The target is the transcription antitermination protein NusB from Waddlia chondrophila.

Target sequence: MIQMAVPQQKIREIVFQLLYGHDWHSPEKEAFHTFLSKEAKISKKVILEAQERVDLIRGREKELDQLIGESAKSYAFDRIPRVERNILRLGIYELLFDEQIPPKVAIAEAIRLGRKFSTPESATFINAIMDELYQKRCTPQVKDE

Starting binder sequence: MKKLSKEEVLKLLSRIADLASKVVPAFSPEFLFNVLFVVLMDGYEDGEMTLKDVKKYAKKALKELLEAAGLDDPEIIKKIKKVIDEVDDQ

This is the structural model for those sequences.
């Protein structure tokens, strides 16, 4: 059977869904992978590759959470809803730690996920965080005042 | 028929997950909530679902999960559907 190409946007959605599922044990993880494979009509191999990317993102979770907290300024990290938190973890990973993803793509995709899985208000919040980090870390004119 | 806010739907999913975890102890309430969230909240438009709609889609999602897990004993599926049917919008 010929393996079908899967759009990057769909893979990113799978990565987010797996991140949202945070730290499941083996029986639940296997069941969820099989469930997503059937629901999305995507091969189990692609799901497992997405899981490997999730593991890389979780390996930087402390650093990603610190960056979120810095950009949210006085907004407490624990008050950020779970959906937005995991979209930001993925988006910031892509923005700062995946050289294959253009920064503007990382921002646009984080906003798209916010609209798809949450609300327009959440997407606006995500945009503000991502843009702040982009300006501070990805441009020569960092907001250093 | 009353249309539910996103917040009301999320509360119902949490209750459904709690009740369903008692039928299938292999799955935590947190896991079941995540499965329901992924299916029902993907592209959800606010105010588009009634209580009956939430129950319908939750039954479908959990049945499909049980099939994926090899835990799709008809008696388990029947118990899951019964538990979901007993949920109210309180």
């Amino acid at each position: 059977m010929i393996q079908m190409a899967v759009p990057q946007q769909k893979i990113r959605e799978i990565v987010f869904q797996l991140l949202y599922g945070h730290d499941w044990h083996s029986p639940e993880k296997e069941a969820f992978h099989t469930f997503l494979s059937k629901e999305a009509k995507i091969s189990k191999k692609v799901i497992l590759e997405a899981q490997e990317r999730v593991d890389l993102i979780r390996g930087r979770e402390k650093e990603l959470d610190q960056l979120i907290g810095e950009s949210a300024k006085s907004y407490a990290f624990d008050r950020i809803p779970r959906v937005e938190r995991n979209i930001l973890r993925l988006g910031i990973y892509e923005l700062l730690f995946d050289e294959q993803i253009p920064p503007k793509v990382a921002i646009a995709e984080a906003i798209r996920l916010g609209r798809k899985f949450s609300t327009p208000e959440s997407a606006t919040f995500i945009n503000a965080i991502m843009d702040e980090l982009y300006q501070k870390r990805c441009t020569p004119q960092v907001k250093d005042e | 028929m009353k249309k539910l806010s996103k917040e009301e739907v999320l509360k119902l999913l949490s209750r459904i997950a709690d009740l369903a975890s008692k039928v299938v102890p292999a799955f935590s309430p947190e896991f079941l909530f995540n499965v329901l969230f992924v299916v029902l909240m993907d592209g959800y438009e606010d105010g588009e679902m009634t209580l009956k709609d939430v129950k319908k889609y939750a039954k479908k999602a959990l049945k499909e999960l049980l099939e994926a897990a090899g835990l799709d004993d008809p008696e388990i599926i029947k118990k899951i559907k019964k538990v979901i049917d007993e949920v109210d919008d309180q």

All structures and binding effects described here were predicted by computation, and none is an experimental observation.

The first variant, M41Q/D42A, ranked about level with the starting design, which remained the parent sequence. In the binder's second helix, Q41 settled against target F117, while A42 gave up contact with that ring and a salt bridge to target K116. A backbone hydrogen bond from binder G43 to K116 also disappeared. Either these polar links mattered little or the glutamine compensated.

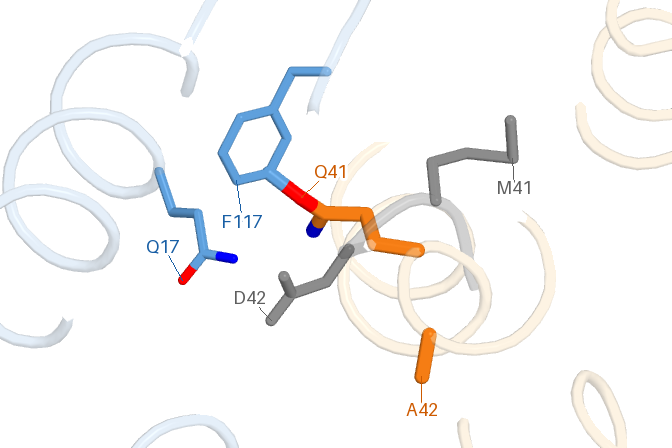
M41Q/D42A near target Q17 and F117, with the old binder overlaid on the new pose, old side chains in gray, new ones in orange and target residues in blue. Dashes in these pictures mark polar contacts in a single prediction; the text counts only contacts that most of the models share.

S28Y/M41Q ranked lower and could not be placed reliably on the target. Binder S28, in the loop before helix 2, had hydrogen-bonded to target E28 through both backbone and side chain. Since M41Q had just appeared in a neutral pair, the bulky tyrosine was the likelier cause.

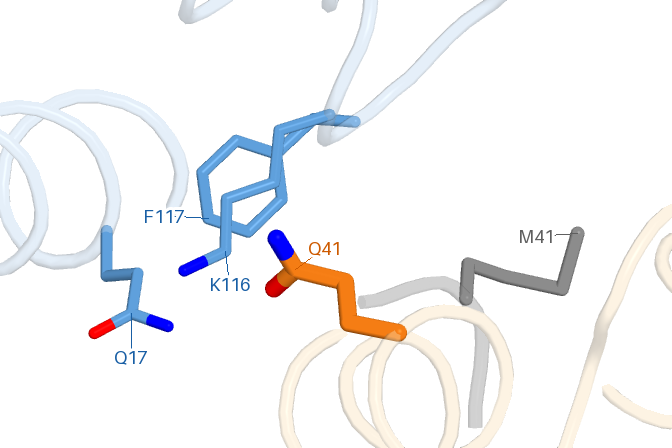
M41Q superimposed on the earlier pose, with target Q17, K116 and F117.

F31L/N34F brought a large predicted gain and became the parent sequence. Both sites lie in helix 2. L31 kept the phenylalanine's contacts with target W24, E28 and F32. N34 had touched target Y20 and W24 and hydrogen-bonded to R82; F34 surrendered that bond but reached Q17 and F32 as well. Binder F37 meanwhile shifted from target Y20 and V83 to F117. A nonpolar ring plausibly suited this aromatic surface better than an amide, although neither substitution was tested alone.

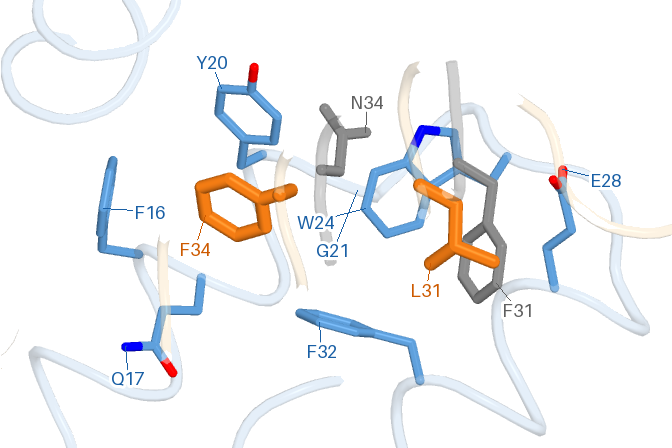
F31L/N34F among target F16, Q17, Y20, G21, W24, E28 and F32.

D18E/S28P/F33E/L65Y was strongly disfavored by the calculation. Position 18 stayed clear of the target, and E33 gained a hydrogen bond to target Y20 and a salt bridge to R82. Proline, however, has neither a backbone NH nor a hydroxyl, and P28 lost the bonds to target E28. In helix 3, Y65 added target F32 to the leucine's contacts with A31 and F35, while binder E64 and A68 came away from F35. The new contacts apparently did not cover these losses.

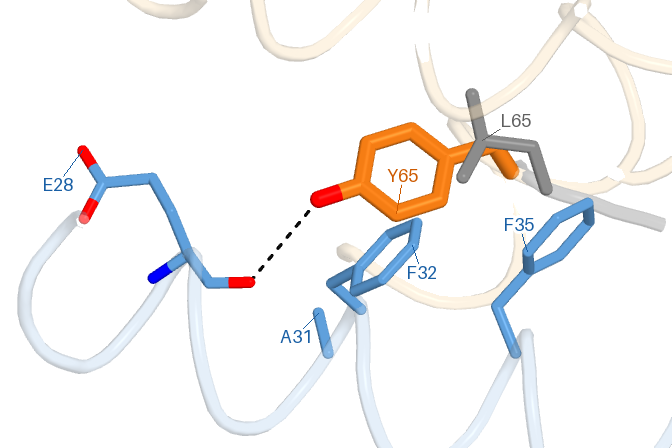
L65Y beside target E28, A31, F32 and F35.

With V35L/Y57R, predicted affinity decreased sharply and the binding mode became uncertain. Binder V35 had fitted against target F32 and F35, where a longer leucine may have been crowded. Y57 had no persistent contact with the target, so any effect there may have come through the binder's fold.

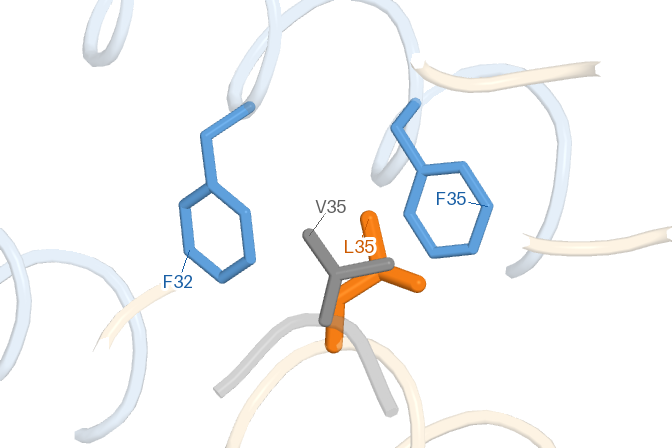
V35L facing target F32 and F35.

E30I/L31N also ranked far lower, without a dependable model of the complex. Binder E30 had only grazed target W24 and R82, whereas L31 had lain against W24, E28 and F32. A polar amide between those rings probably cost hydrophobic contact, and I30 removed a charge complementary to R82.

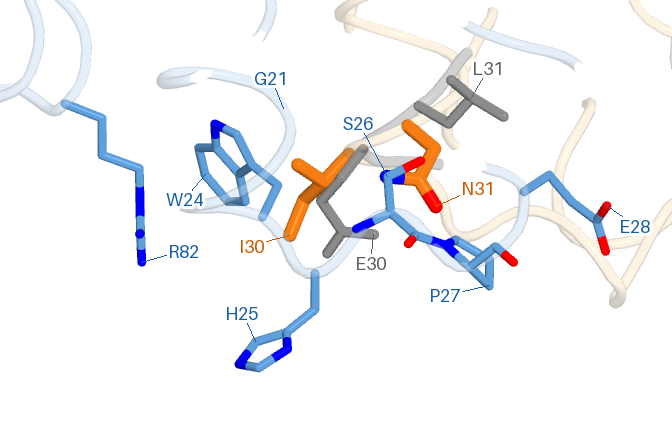
E30I/L31N near target W24, E28 and R82.

L65T/A68S produced a large predicted loss and left the binder's position unresolved. In the parent sequence, these helix 3 residues together covered target A31, T34 and F35. Introducing hydroxyls and shortening residue 65 probably made a poorer partner for that largely nonpolar patch.

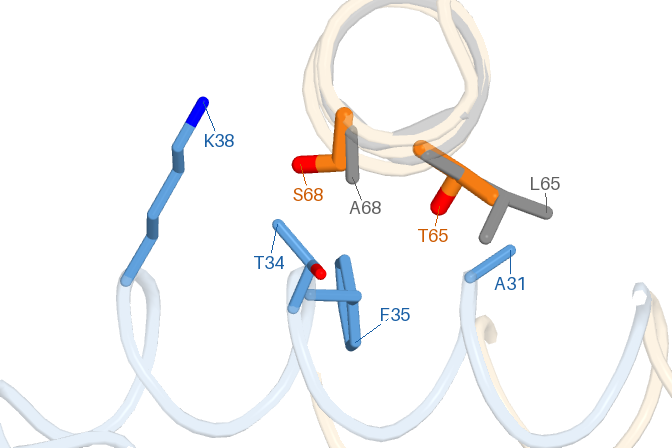
L65T/A68S overlaid on the earlier pose, with target A31, T34, F35 and K38.

The calculation heavily disfavored E30D/L65D, for which no convincing arrangement emerged. D30 merely shortened a peripheral acid. D65 seemed the more damaging, since it put a carboxylate, which is costly to shield from water, where leucine had met target A31 and F35.

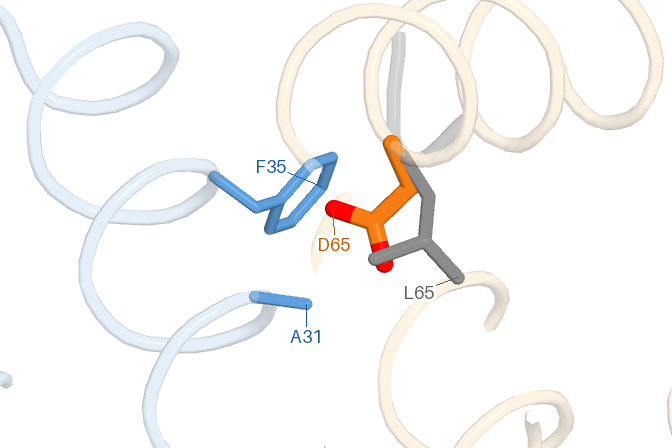
L65D superimposed on the earlier pose beside target A31 and F35.

L31T/V35F was far inferior by the score, and its placement was unreliable. The substitutions redistributed bulk between adjacent turns of helix 2, where both original residues had touched target F32. Threonine may have been too short and polar at 31, and phenylalanine too large for the valine's space.

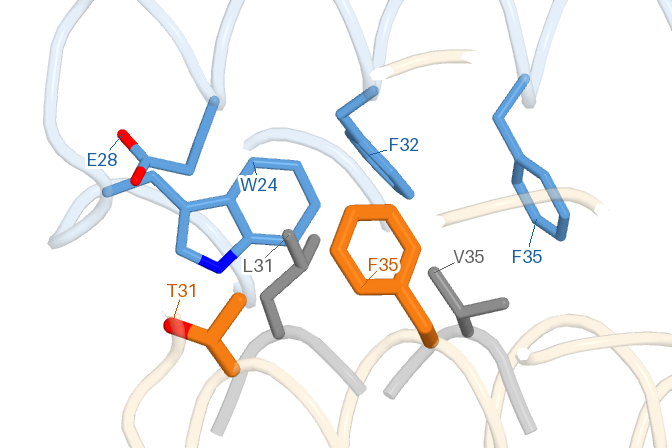
L31T/V35F with target W24, E28, F32 and F35.

Predicted affinity fell steeply for L31N/V35A. Of the previous contacts, N31 retained only target W24 and A35 only target F35, so both let go of F32. Binder S28 also lost its hydrogen bonds to target E28. Smaller side chains seemed to leave the center of the interface underfilled.

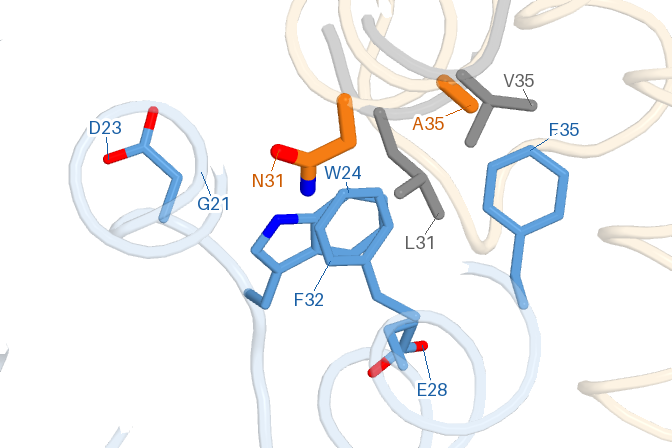
L31N/V35A near target W24, E28, F32 and F35.

S28I/F37G/M41Y/A68P ranked much lower and gave no trustworthy complex. It removed the serine hydroxyl bonded to target E28, the ring touching target F117 and the alanine against target T34 and F35, while enlarging a residue that had been off the interface. Glycine and proline also tend to destabilize helices, so no single cause could be picked out.

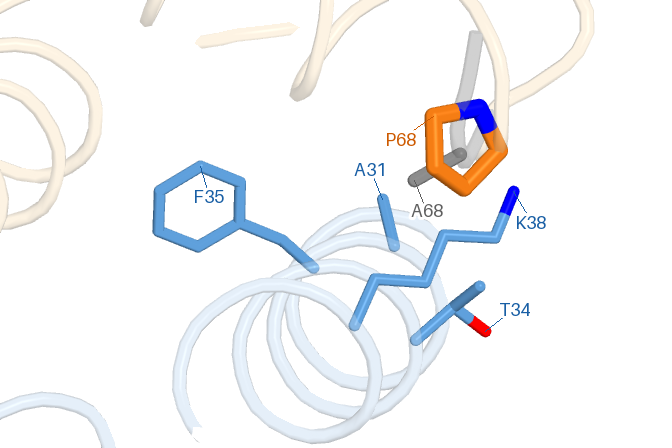
A68P overlaid on the earlier pose, with target A31, T34, F35 and K38.

F37Y/L65Y gave a large predicted loss. Y37 kept target F117, hydrogen-bonded to its backbone and reached F16. Y65 exchanged target A31 for F32 while holding F35, and the binder loop lost both its F27 contact with A31 and its S28 bonds to E28. The larger residue at 65 may have displaced that loop.

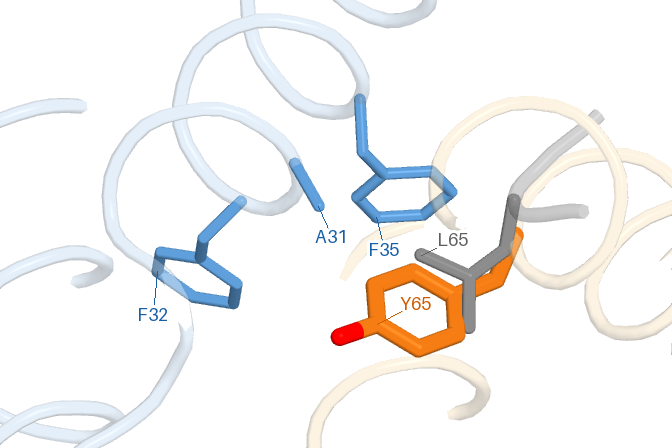
L65Y against target A31, F32 and F35.

K6W/E30I/F34Y/V35L was strongly disfavored, with no well-defined binding mode. In helix 1 it replaced a lysine that had hydrogen-bonded to the backbone of target S118. It also added a hydroxyl to the ring nestled among target Q17, Y20, W24 and F32. E30I and V35L had each appeared in a losing variant already, so this said little about tyrosine itself.

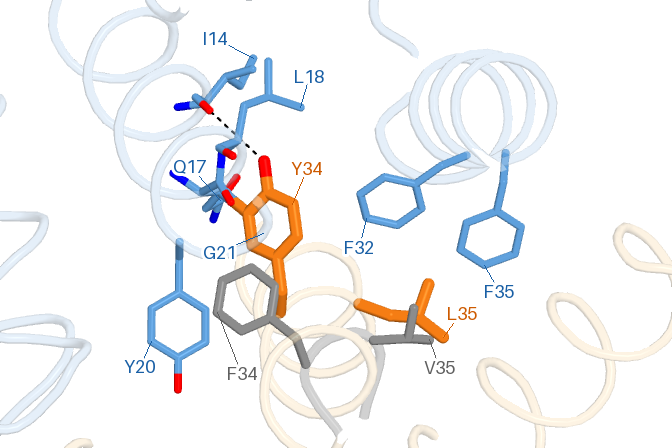
F34Y/V35L near target Q17, Y20, F32 and F35.

F34H/L65Y likewise ranked far below the parent sequence. H34 hydrogen-bonded to the backbone of target Q17 and touched Y20, G21 and F32, but lost W24. Y65 spread across target A31, F32 and F35, and the bonds from binder S28 to target E28 vanished again. A smaller, more polar ring may have served position 34 less well, but the shared L65Y could also explain the result.

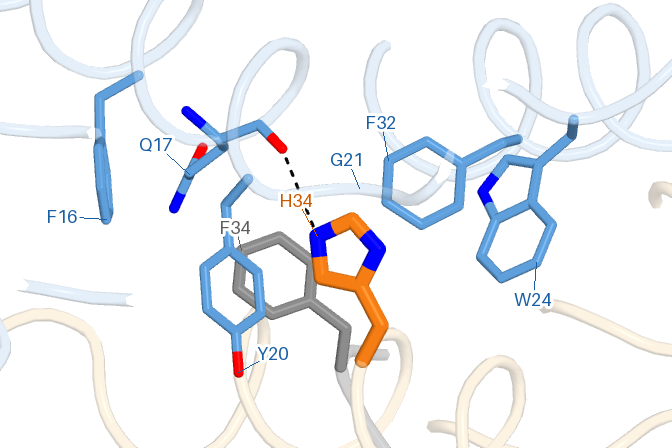
F34H among target F16, Q17, Y20, G21, W24 and F32.

For L65Y/A68G, the predicted loss was again large, and the complex could not be modelled with certainty. Glycine removed the methyl group that had touched target T34 and F35 and probably loosened helix 3. Every variant carrying Y65 had fared poorly, suggesting that leucine fitted better beside target A31 and F35, although the tyrosine was never isolated.

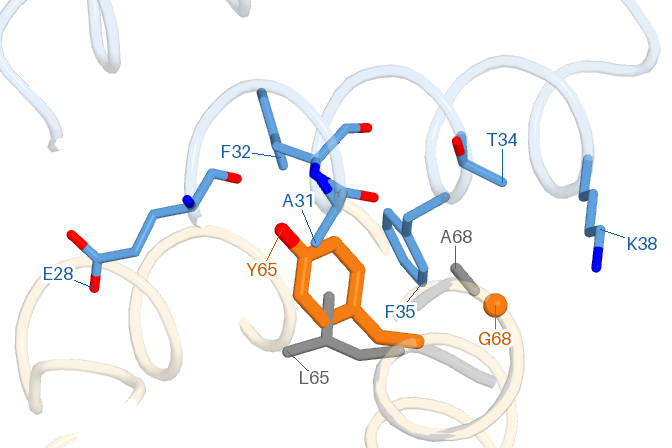
L65Y/A68G superimposed on the earlier pose, with target A31, F32, T34 and F35.

S28R/E30Y proved much inferior by the score, and its docking was ambiguous. Arginine might in principle pair with target E28, but it probably could not reproduce the serine's short-range hydrogen bonding. Y30 also put a bulky neutral ring in place of the acid near target R82.

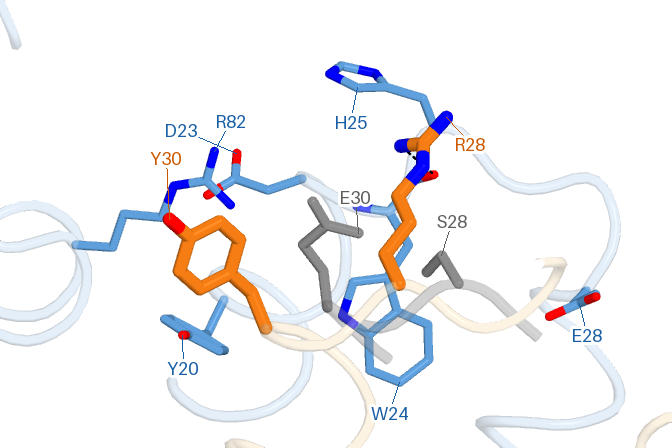
S28R/E30Y near target W24, E28 and R82.

V38I/E64T increased predicted affinity and became the new parent sequence. In helix 2, the added methylene of I38 let it reach target F32 as well as Q17. In helix 3, T64 kept target F35, added K38 and removed a negative charge that had sat close to target E39. Binder E30 also formed a salt bridge with target R82. Better filling and reduced repulsion were both plausible contributors.

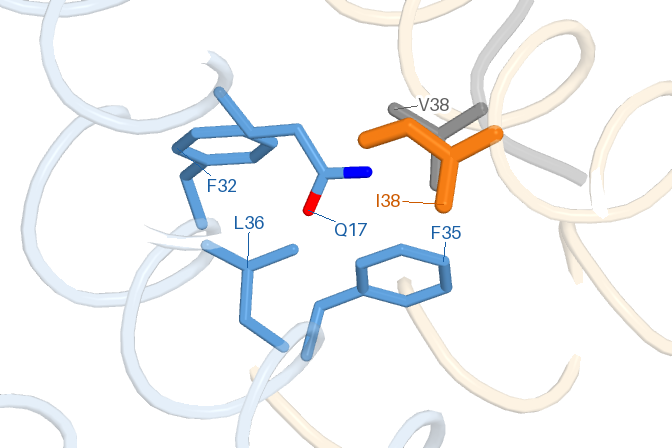
V38I with target Q17, F32, F35 and L36.

L13A/M49L/K60R/I80V ranked higher still and was carried forward. None of the original residues had held a lasting contact with the target, and of the replacements only R60, in helix 3, did so, forming a salt bridge with target E39. Elsewhere, binder F37 regained target V83, M41 met F117 and E45 met K116. Arginine's broad charged group may have helped, but the contacts did not reveal what the other substitutions contributed.

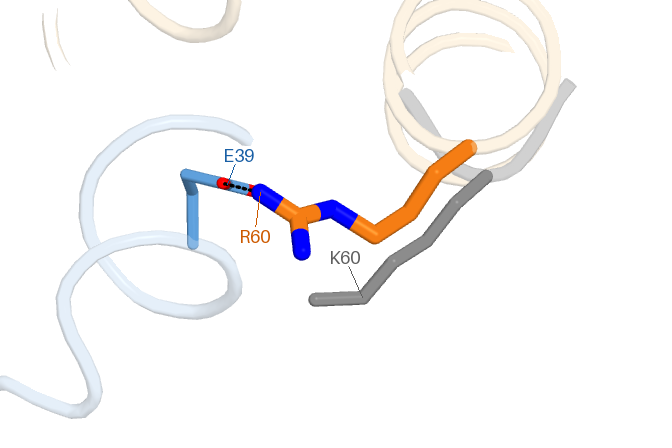
K60R beside target E39.

This variant was the best of the run, ranking far above the starting design with a confidently predicted interface. It carried F31L/N34F, V38I/E64T and L13A/M49L/K60R/I80V.

Final binder sequence: MKKLSKEEVLKLASRIADLASKVVPAFSPELLFFVLFIVLMDGYEDGELTLKDVKKYAKRALKTLLEAAGLDDPEIIKKVKKVIDEVDDQ

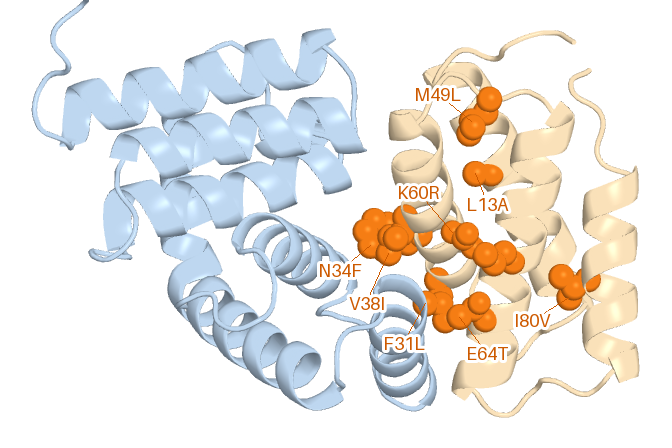
The final complex, with the target in pale blue, the binder in pale orange and side chains that differ from the start as orange spheres.

For this target, the predictions favor a closely fitted hydrophobic face on binder helix 2: phenylalanine at 34 among target F16, Q17, Y20, W24 and F32, with leucine at 31, valine at 35 and isoleucine at 38 gathered around F32. Binder F37 and M41 extend that face to target F117. On helix 3, the favored arrangement covers target F35 with leucine at 65, alanine at 68 and an uncharged threonine at 64.

Around this core, the preferred models keep a small hydrogen-bonding serine at 28 for target E28, and binder K6 for the target backbone near S118. They also match charges, pairing binder E30 with target R82, binder D42 and E45 with target K116, and binder R60 with target E39, although the D42 bridge appeared dispensable early on.

The calculations argue against polar residues at 31 or 65, tyrosine at 65, a larger or smaller residue at 35, replacing S28, and glycine or proline in the contacting helices. An added hydrogen bond or salt bridge did not rescue variants that disturbed the core or the loop. Because substitutions always came in combination, these preferences for individual positions remain inferences.